# Tuning a minibinder against a bacterial response regulator receiver protein

The target, a response regulator receiver protein: MVHVLVVDDDFSIRQVIRFALEDEGYSVDEAPDGEAALAAIDLHHPDVILLDMRMPGMDGWDFVERYREHHGHRAPIIILTASQDPFRGREEIHPENHLAKPFDLDVLLERIAALVERAAGEEG

The starting minibinder, 66 residues long: LEELKLKVKLRKELQVITVMLIEDKEKNNGKDPKTKLQIALLKAFYGHLERKIKLYKRQIKEKLAQ

A model of the two together, with the target as the first chain:
């Protein structure tokens, strides 16, 4: 079973994403910010991370940096961005791991499936 | 069959709740850019639910035809 971590500071949005993911058979953990996300990862490492870039507290880019320091590239990260906040000055993250808001949940599900399959192919 | 009917009912109820959440966000923080993006995501969720409802209704129809 694929395990997804959803990092977003808005409870309603996290529940929407959780419902869509669970409806497709994914297991889901949630975190309201980057610090909580790092703690959740230490307890149960996800197969995919959905990361909202605009959160109070830890910057989403700071989260990515700290995640990679501790875990490398174990789980792909899908970055959920506002159209006004492209990857200025931090474009080392590949565009296929980004989803501009607003997005279709069906597109999100397709991206997760592709990333999970890609990671499995790289390990095999 | 009854499982599919429950899936339809749940998603219809979630559509009502989703509209209420959209209205609440518009009333409280509707001009905030982050809130506008959250509203757009809730509208996308409404569409996702509508597509799932159509799928489950088709599956119900297929089961009844057998």
């Amino acid at each position: 079973m694929v395990h997804v971590l959803v990092v977003d500071d808005d409870f309603s949005i996290r529940q929407v994403i959780r419902f869509a993911l669970e409806d497709e058979g994914y297991s889901v953990d949630e975190a309201p910010d980057g610090e909580a996300a790092l703690a959740a990862i230490d307890l149960h490492h996800p197969d995919v991370i959905l990361l909202d870039m605009r959160m109070p507290g830890m910057d989403g880019w700071d989260f990515v940096e700290r995640y990679r320091e501790h875990h490398g590239h174990r789980a792909p990260i899908i970055i959920l961005t506002a159209s006004q906040d492209p990857f200025r000055g931090r474009e080392e993250i590949h565009p296929e791991n980004h989803l501009a808001k607003p997005f279709d949940l069906d597109v999100l599900l397709e991206r997760i499936a592709a990333l999970v399959e890609r990671a499995a192919g790289e390990e095999g | 069959l009854e499982e599919l009917k429950l899936k339809v009912k749940l998603r219809k109820e979630l559509q009502v709740i989703t509209v209420m959440l959209i209205e609440d966000k518009e009333k409280n923080n509707g001009k905030d850019p982050k809130t506008k993006l959250q509203i757009a995501l809730l509208k996308a969720f409404y569409g996702h639910l509508e597509r799932k409802i159509k799928l489950y209704k088709r599956q119900i129809k297929e089961k009844l035809a057998q």

Two binder helices face the site. On the target, a helix carrying I13, V16 and F19 offers a hydrophobic surface, with acidic D9 and D10 at one end and D23 and E24 at the other. Alongside runs the target stretch from K101 to D106.

All structures and all shifts in binding described here are computed predictions, untested by experiment. Each candidate makes one mutation in the baseline, the best design so far, and is ranked against it.

## Helix 2 and its charged flank

What happens when K52E reverses a charge on binder helix 2? The candidate ranks about the same, so the baseline stays. Lysine forms a salt bridge with target E24, whereas glutamate sits near the like charge of target D23. That looks unfavorable, so the unchanged rank suggests that charge here counts for little.

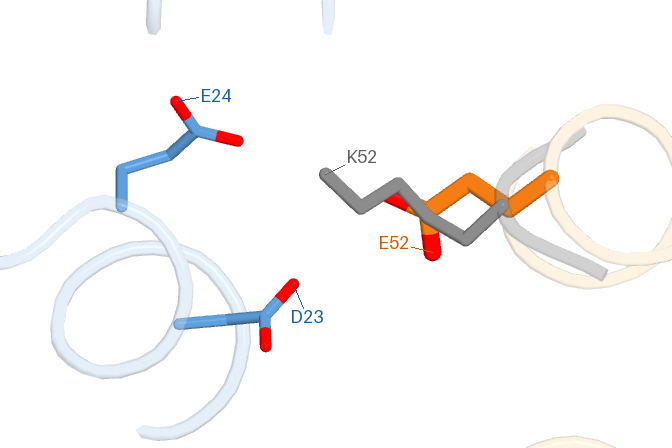
K52E beside target D23 and E24, with the old side chain in gray, the new one in orange and target residues in blue. Throughout, dashed lines are the polar contacts of just the one model drawn; the discussion ignores those that don't recur across predictions.

How does the binder respond to F45A, in the same helix? It ranks lower. Phenylalanine rests against target V16, F19 and L105, a spread that alanine's methyl group is probably too small to cover. The variant has no reliable predicted pose, so its own contacts are unknown.

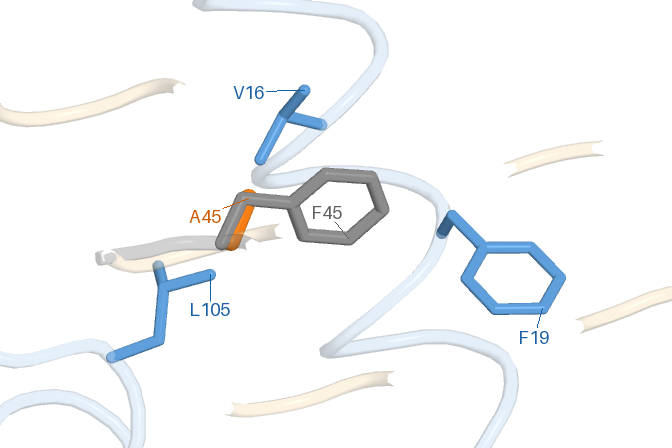
F45A with target V16, F19 and L105.

Does R51H, further along helix 2, change the ranking? Not appreciably, and arginine stays. Its salt bridges to target D104 and D106 disappear, and the shorter, mostly neutral histidine finds no consistent partner. These bridges appear dispensable.

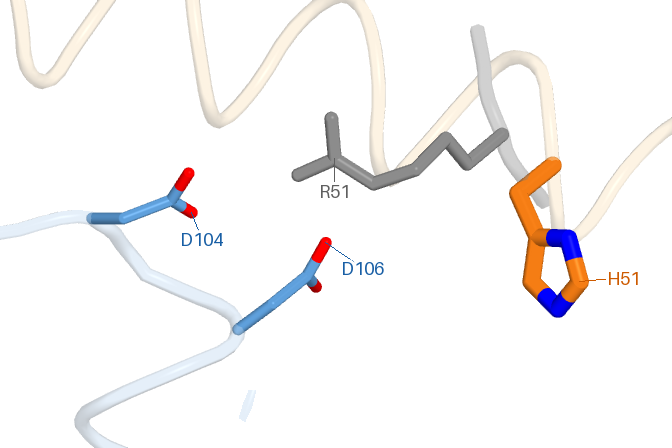
R51H with target D104 and D106.

What if F45Y adds a hydroxyl to the binder's ring? This candidate ranks lower and cannot be placed on the target with confidence. The original ring lies among nonpolar target side chains, V16, F19 and L105, where a hydroxyl may lack either room or a hydrogen-bond partner.

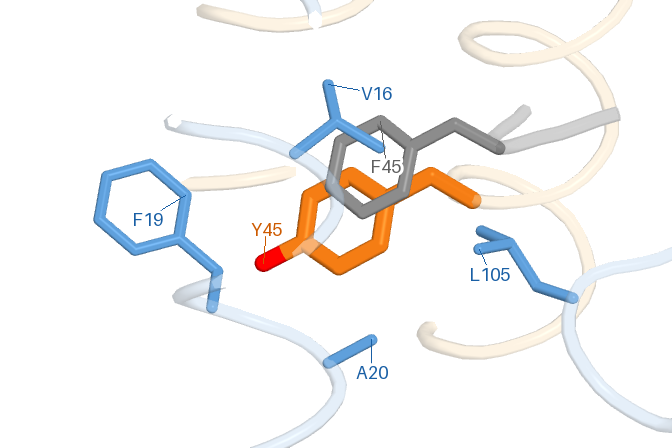
F45Y with target V16, F19, A20 and L105.

Where does L37M, early in helix 2, leave the design? It ranks roughly level, and leucine is retained. Leucine touches target A82 and K101, while the more flexible methionine keeps only K101. Binder L10 and R11 also lose their packing against target F19, with little apparent cost.

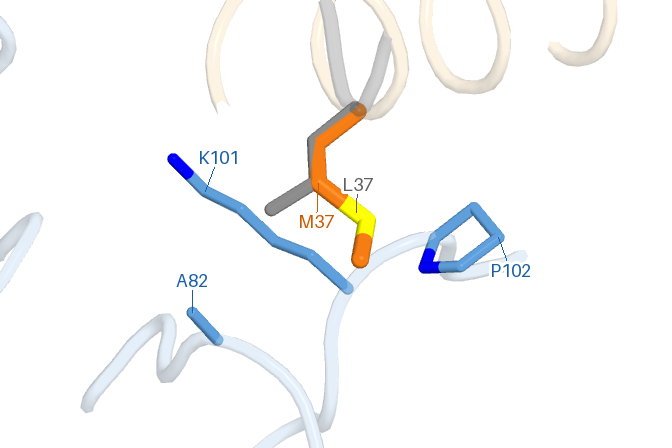
L37M with target A82, K101 and P102.

How does F45L fare, exchanging one hydrophobic binder residue for another? It ranks lower, with no dependable pose to inspect. Leucine is nonpolar but lacks the broad, flat face that meets target V16, F19 and L105. Taken with alanine and tyrosine, it suggests that this patch is selective for size and shape.

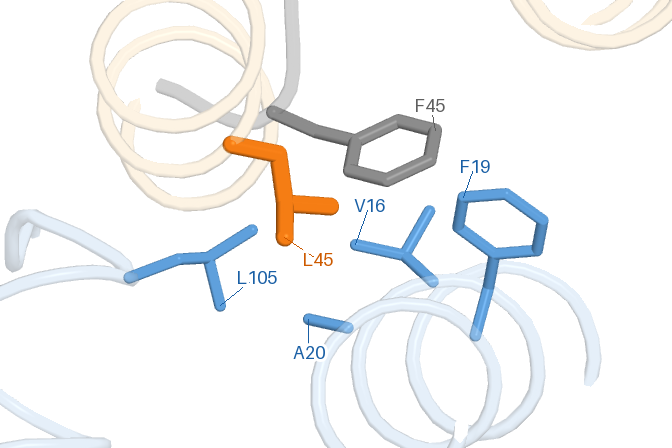
F45L laid onto the earlier design's pose, with target V16, F19, A20 and L105.

## The middle of helix 2

What follows when L41D puts an acid into the binder's hydrophobic face? The rank barely moves, and the mutation is not kept. Leucine nestles against target I13 and F103. With aspartate the pose shifts, and the new side chain forms a salt bridge with target R54 while lying near the like-charged target D10.

Binder R11 and F45 also stop packing against target F19, as does binder Q38 against target I13. The new bridge may offset these losses, and a similar rank can evidently conceal a different arrangement.

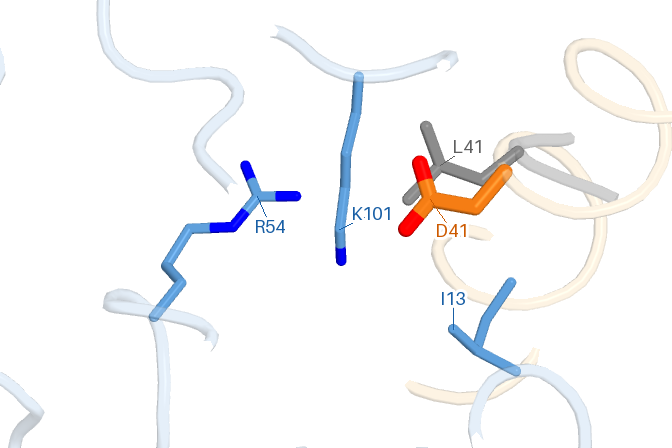
L41D with the old binder laid onto the new pose, showing target I13, R54 and K101.

And what of a neutral amide there, L41Q? The candidate ranks higher and becomes the baseline. Glutamine preserves the contacts with target I13 and F103, adds P102, and hydrogen bonds to the F103 backbone. The likely advantage is that its carbon stem packs much as leucine does while its tip satisfies a polar backbone group.

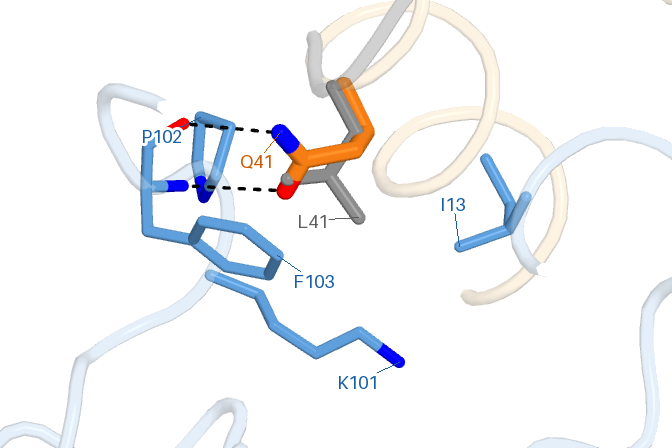
L41Q with target I13, K101, P102 and F103.

## Helix 1 along the target helix

What does L14M do on binder helix 1? It ranks higher and is carried forward. Both side chains lean on target F19. Elsewhere, binder L42 gains contact with target V16, binder L10 leaves target F19, and binder Q38 loses its hydrogen bond to target D10. Flexible methionine may let the helices settle better, but the contacts offer no clear explanation.

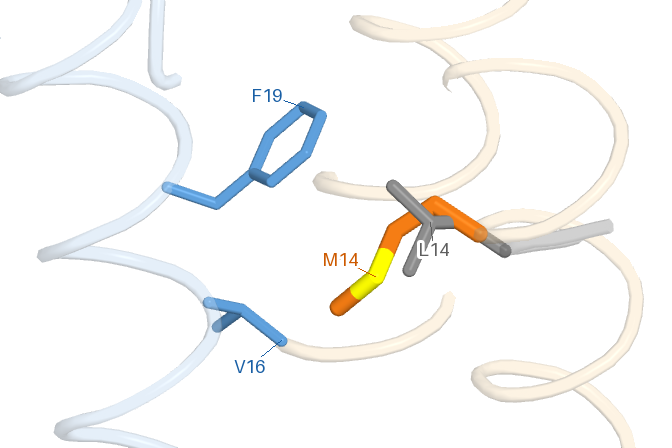
L14M with target V16 and F19.

How does K25R, which keeps a positive charge on helix 1, compare? It ranks far lower. Lysine's salt bridge with target D10 gives way to a hydrogen bond from arginine to target S12. Binder L37, Q38 and L42 lose their packing against target A82, I13 and V16, respectively.

In return, binder L37 reaches target P102 and binder Q38 regains its bond to target D10. The bulkier arginine head seems to disturb the surrounding fit even though the charge is conserved.

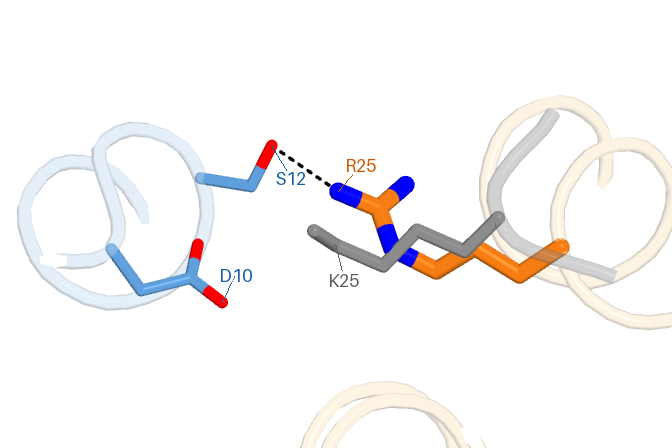
K25R with target D10 and S12.

## The hydrophobic center and its rim

What comes of removing a methyl group from helix 2 with A44G? The design ranks lower. Alanine only grazes target F103, and glycine makes no lasting contact. Binder L37 also loses target A82, while binder Q38 recovers its hydrogen bond to target D10. Because glycine tends to loosen helices, the cost may lie partly in the binder's own stability.

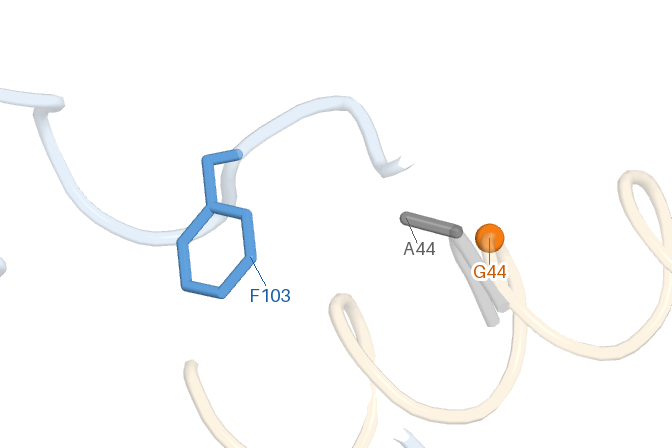
A44G with target F103.

What is the effect of a charge at binder position 45, through F45E? The candidate ranks far lower, and the prediction yields no trustworthy pose. Taking phenylalanine's place against target V16, F19 and L105 would mean stripping water from a carboxylate with nothing to balance its charge, a plausible reason for so large a drop.

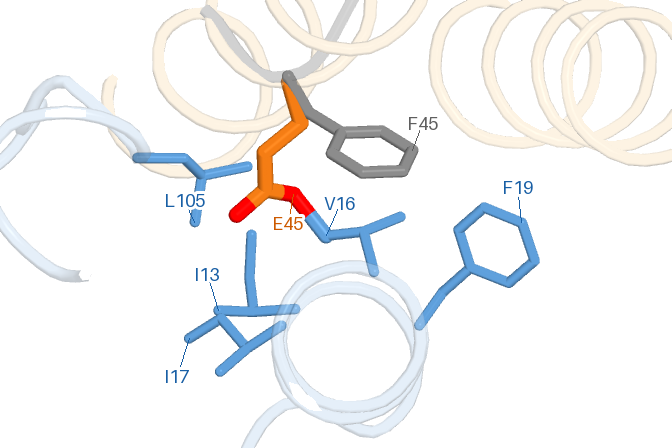
F45E with target I13, V16, I17, F19 and L105.

How does the design take to a larger side chain on helix 1, L21W? It ranks higher, and tryptophan joins the baseline. Leucine touches only target S12, whereas the indole ring spreads across target F11, S12, Q15 and V16. Binder L42 gains contact with target S12 too. Covering more of the target helix probably accounts for the gain.

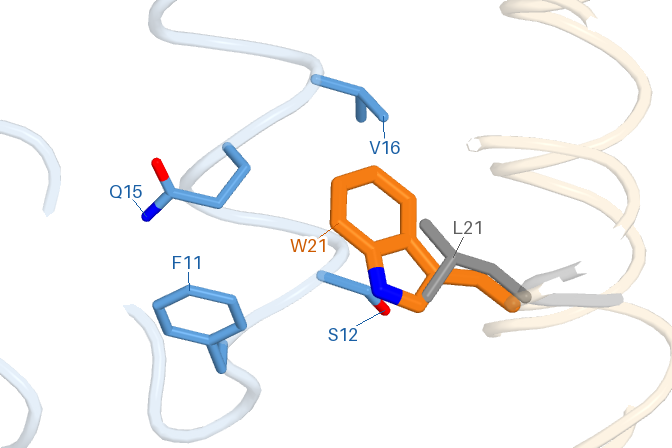
L21W with target F11, S12, Q15 and V16.

## Polar side chains on both helices

What happens when Q38E turns an amide on helix 2 into an acid? The two designs rank about equally, and glutamine stays. Either residue lies against target D10 and I13, although glutamate brings its charge close to target D9 and D10. Preserved shape may matter more here than the expected repulsion.

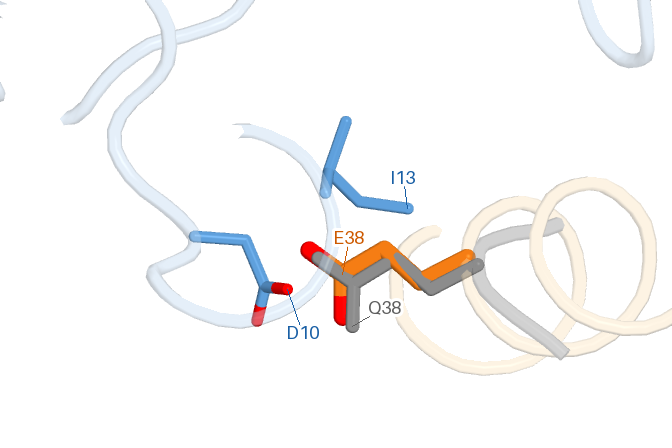
Q38E with target D10 and I13.

How does the same exchange play out one turn along, as Q41E? This candidate ranks lower. Glutamate still meets target I13, P102 and F103 and adds K101, but the hydrogen bond to the F103 backbone is gone. Binder W21 and L42 lose target V16, and binder R51 loses its bridge to target D104.

Unlike an amide, a carboxylate cannot donate a hydrogen bond, which may explain the drop. Aspartate's level result came against leucine, which has no such bond to lose, and involved a shifted pose.

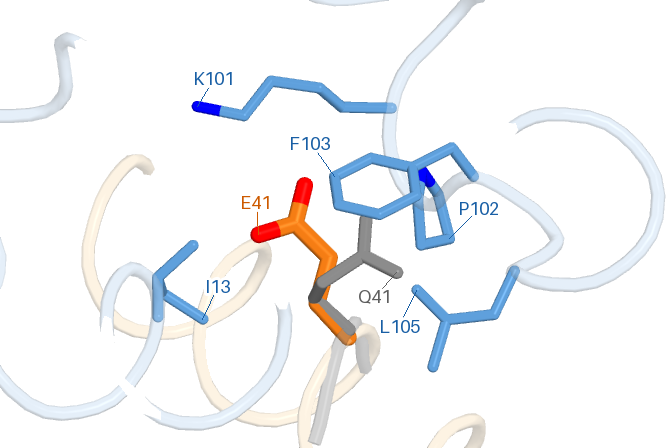
Q41E with target I13, K101, P102, F103 and L105.

Where does R11H, on binder helix 1, place the candidate? It ranks higher, and the mutation is kept. Arginine lies against target F19 and forms a salt bridge with target D23. Histidine touches both and hydrogen bonds to D23.

Binder K7 now takes up a salt bridge with target D23 and bonds to its backbone, while binder L10 returns to target F19. The compact ring may help by giving these neighbors room to engage.

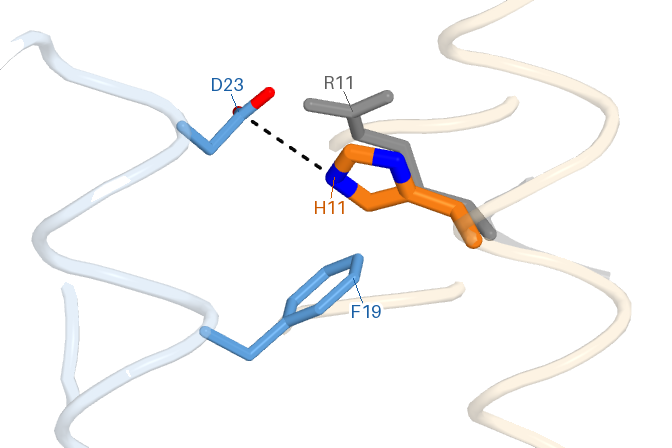
R11H with target F19 and D23.

## The whole interface

The best design overall combines R11H, L14M, L21W and L41Q. It ranks far higher than the start, and its interface is predicted with confidence.

Its sequence: LEELKLKVKLHKEMQVITVMWIEDKEKNNGKDPKTKLQIAQLKAFYGHLERKIKLYKRQIKEKLAQ

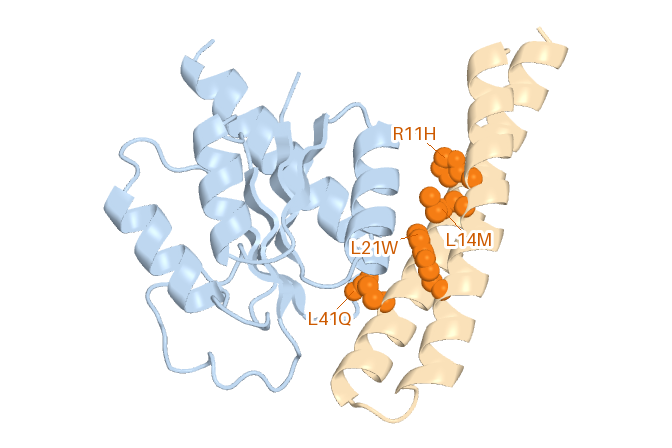
The final complex, with the target in pale blue, the binder in pale orange and the side chains that differ from the start as orange spheres.

The predictions favor a hydrophobic center built on binder F45, facing target V16, F19 and L105. Around it, they prefer a broad tryptophan at binder position 21, a flexible methionine at 14 and alanine over glycine at 44.

Among the binder's polar residues, they favor glutamine at 41 to bond with the target F103 backbone, lysine at 25 to pair with target D10, and histidine at 11 to share target D23 with binder K7. Binder positions 37, 38, 51 and 52 each tolerate the one mutation tried.

For predicted binding, the changes to avoid are a smaller, hydroxyl-bearing or especially an acidic side chain at binder position 45, arginine at 25, glycine at 44, and glutamate in place of glutamine at 41.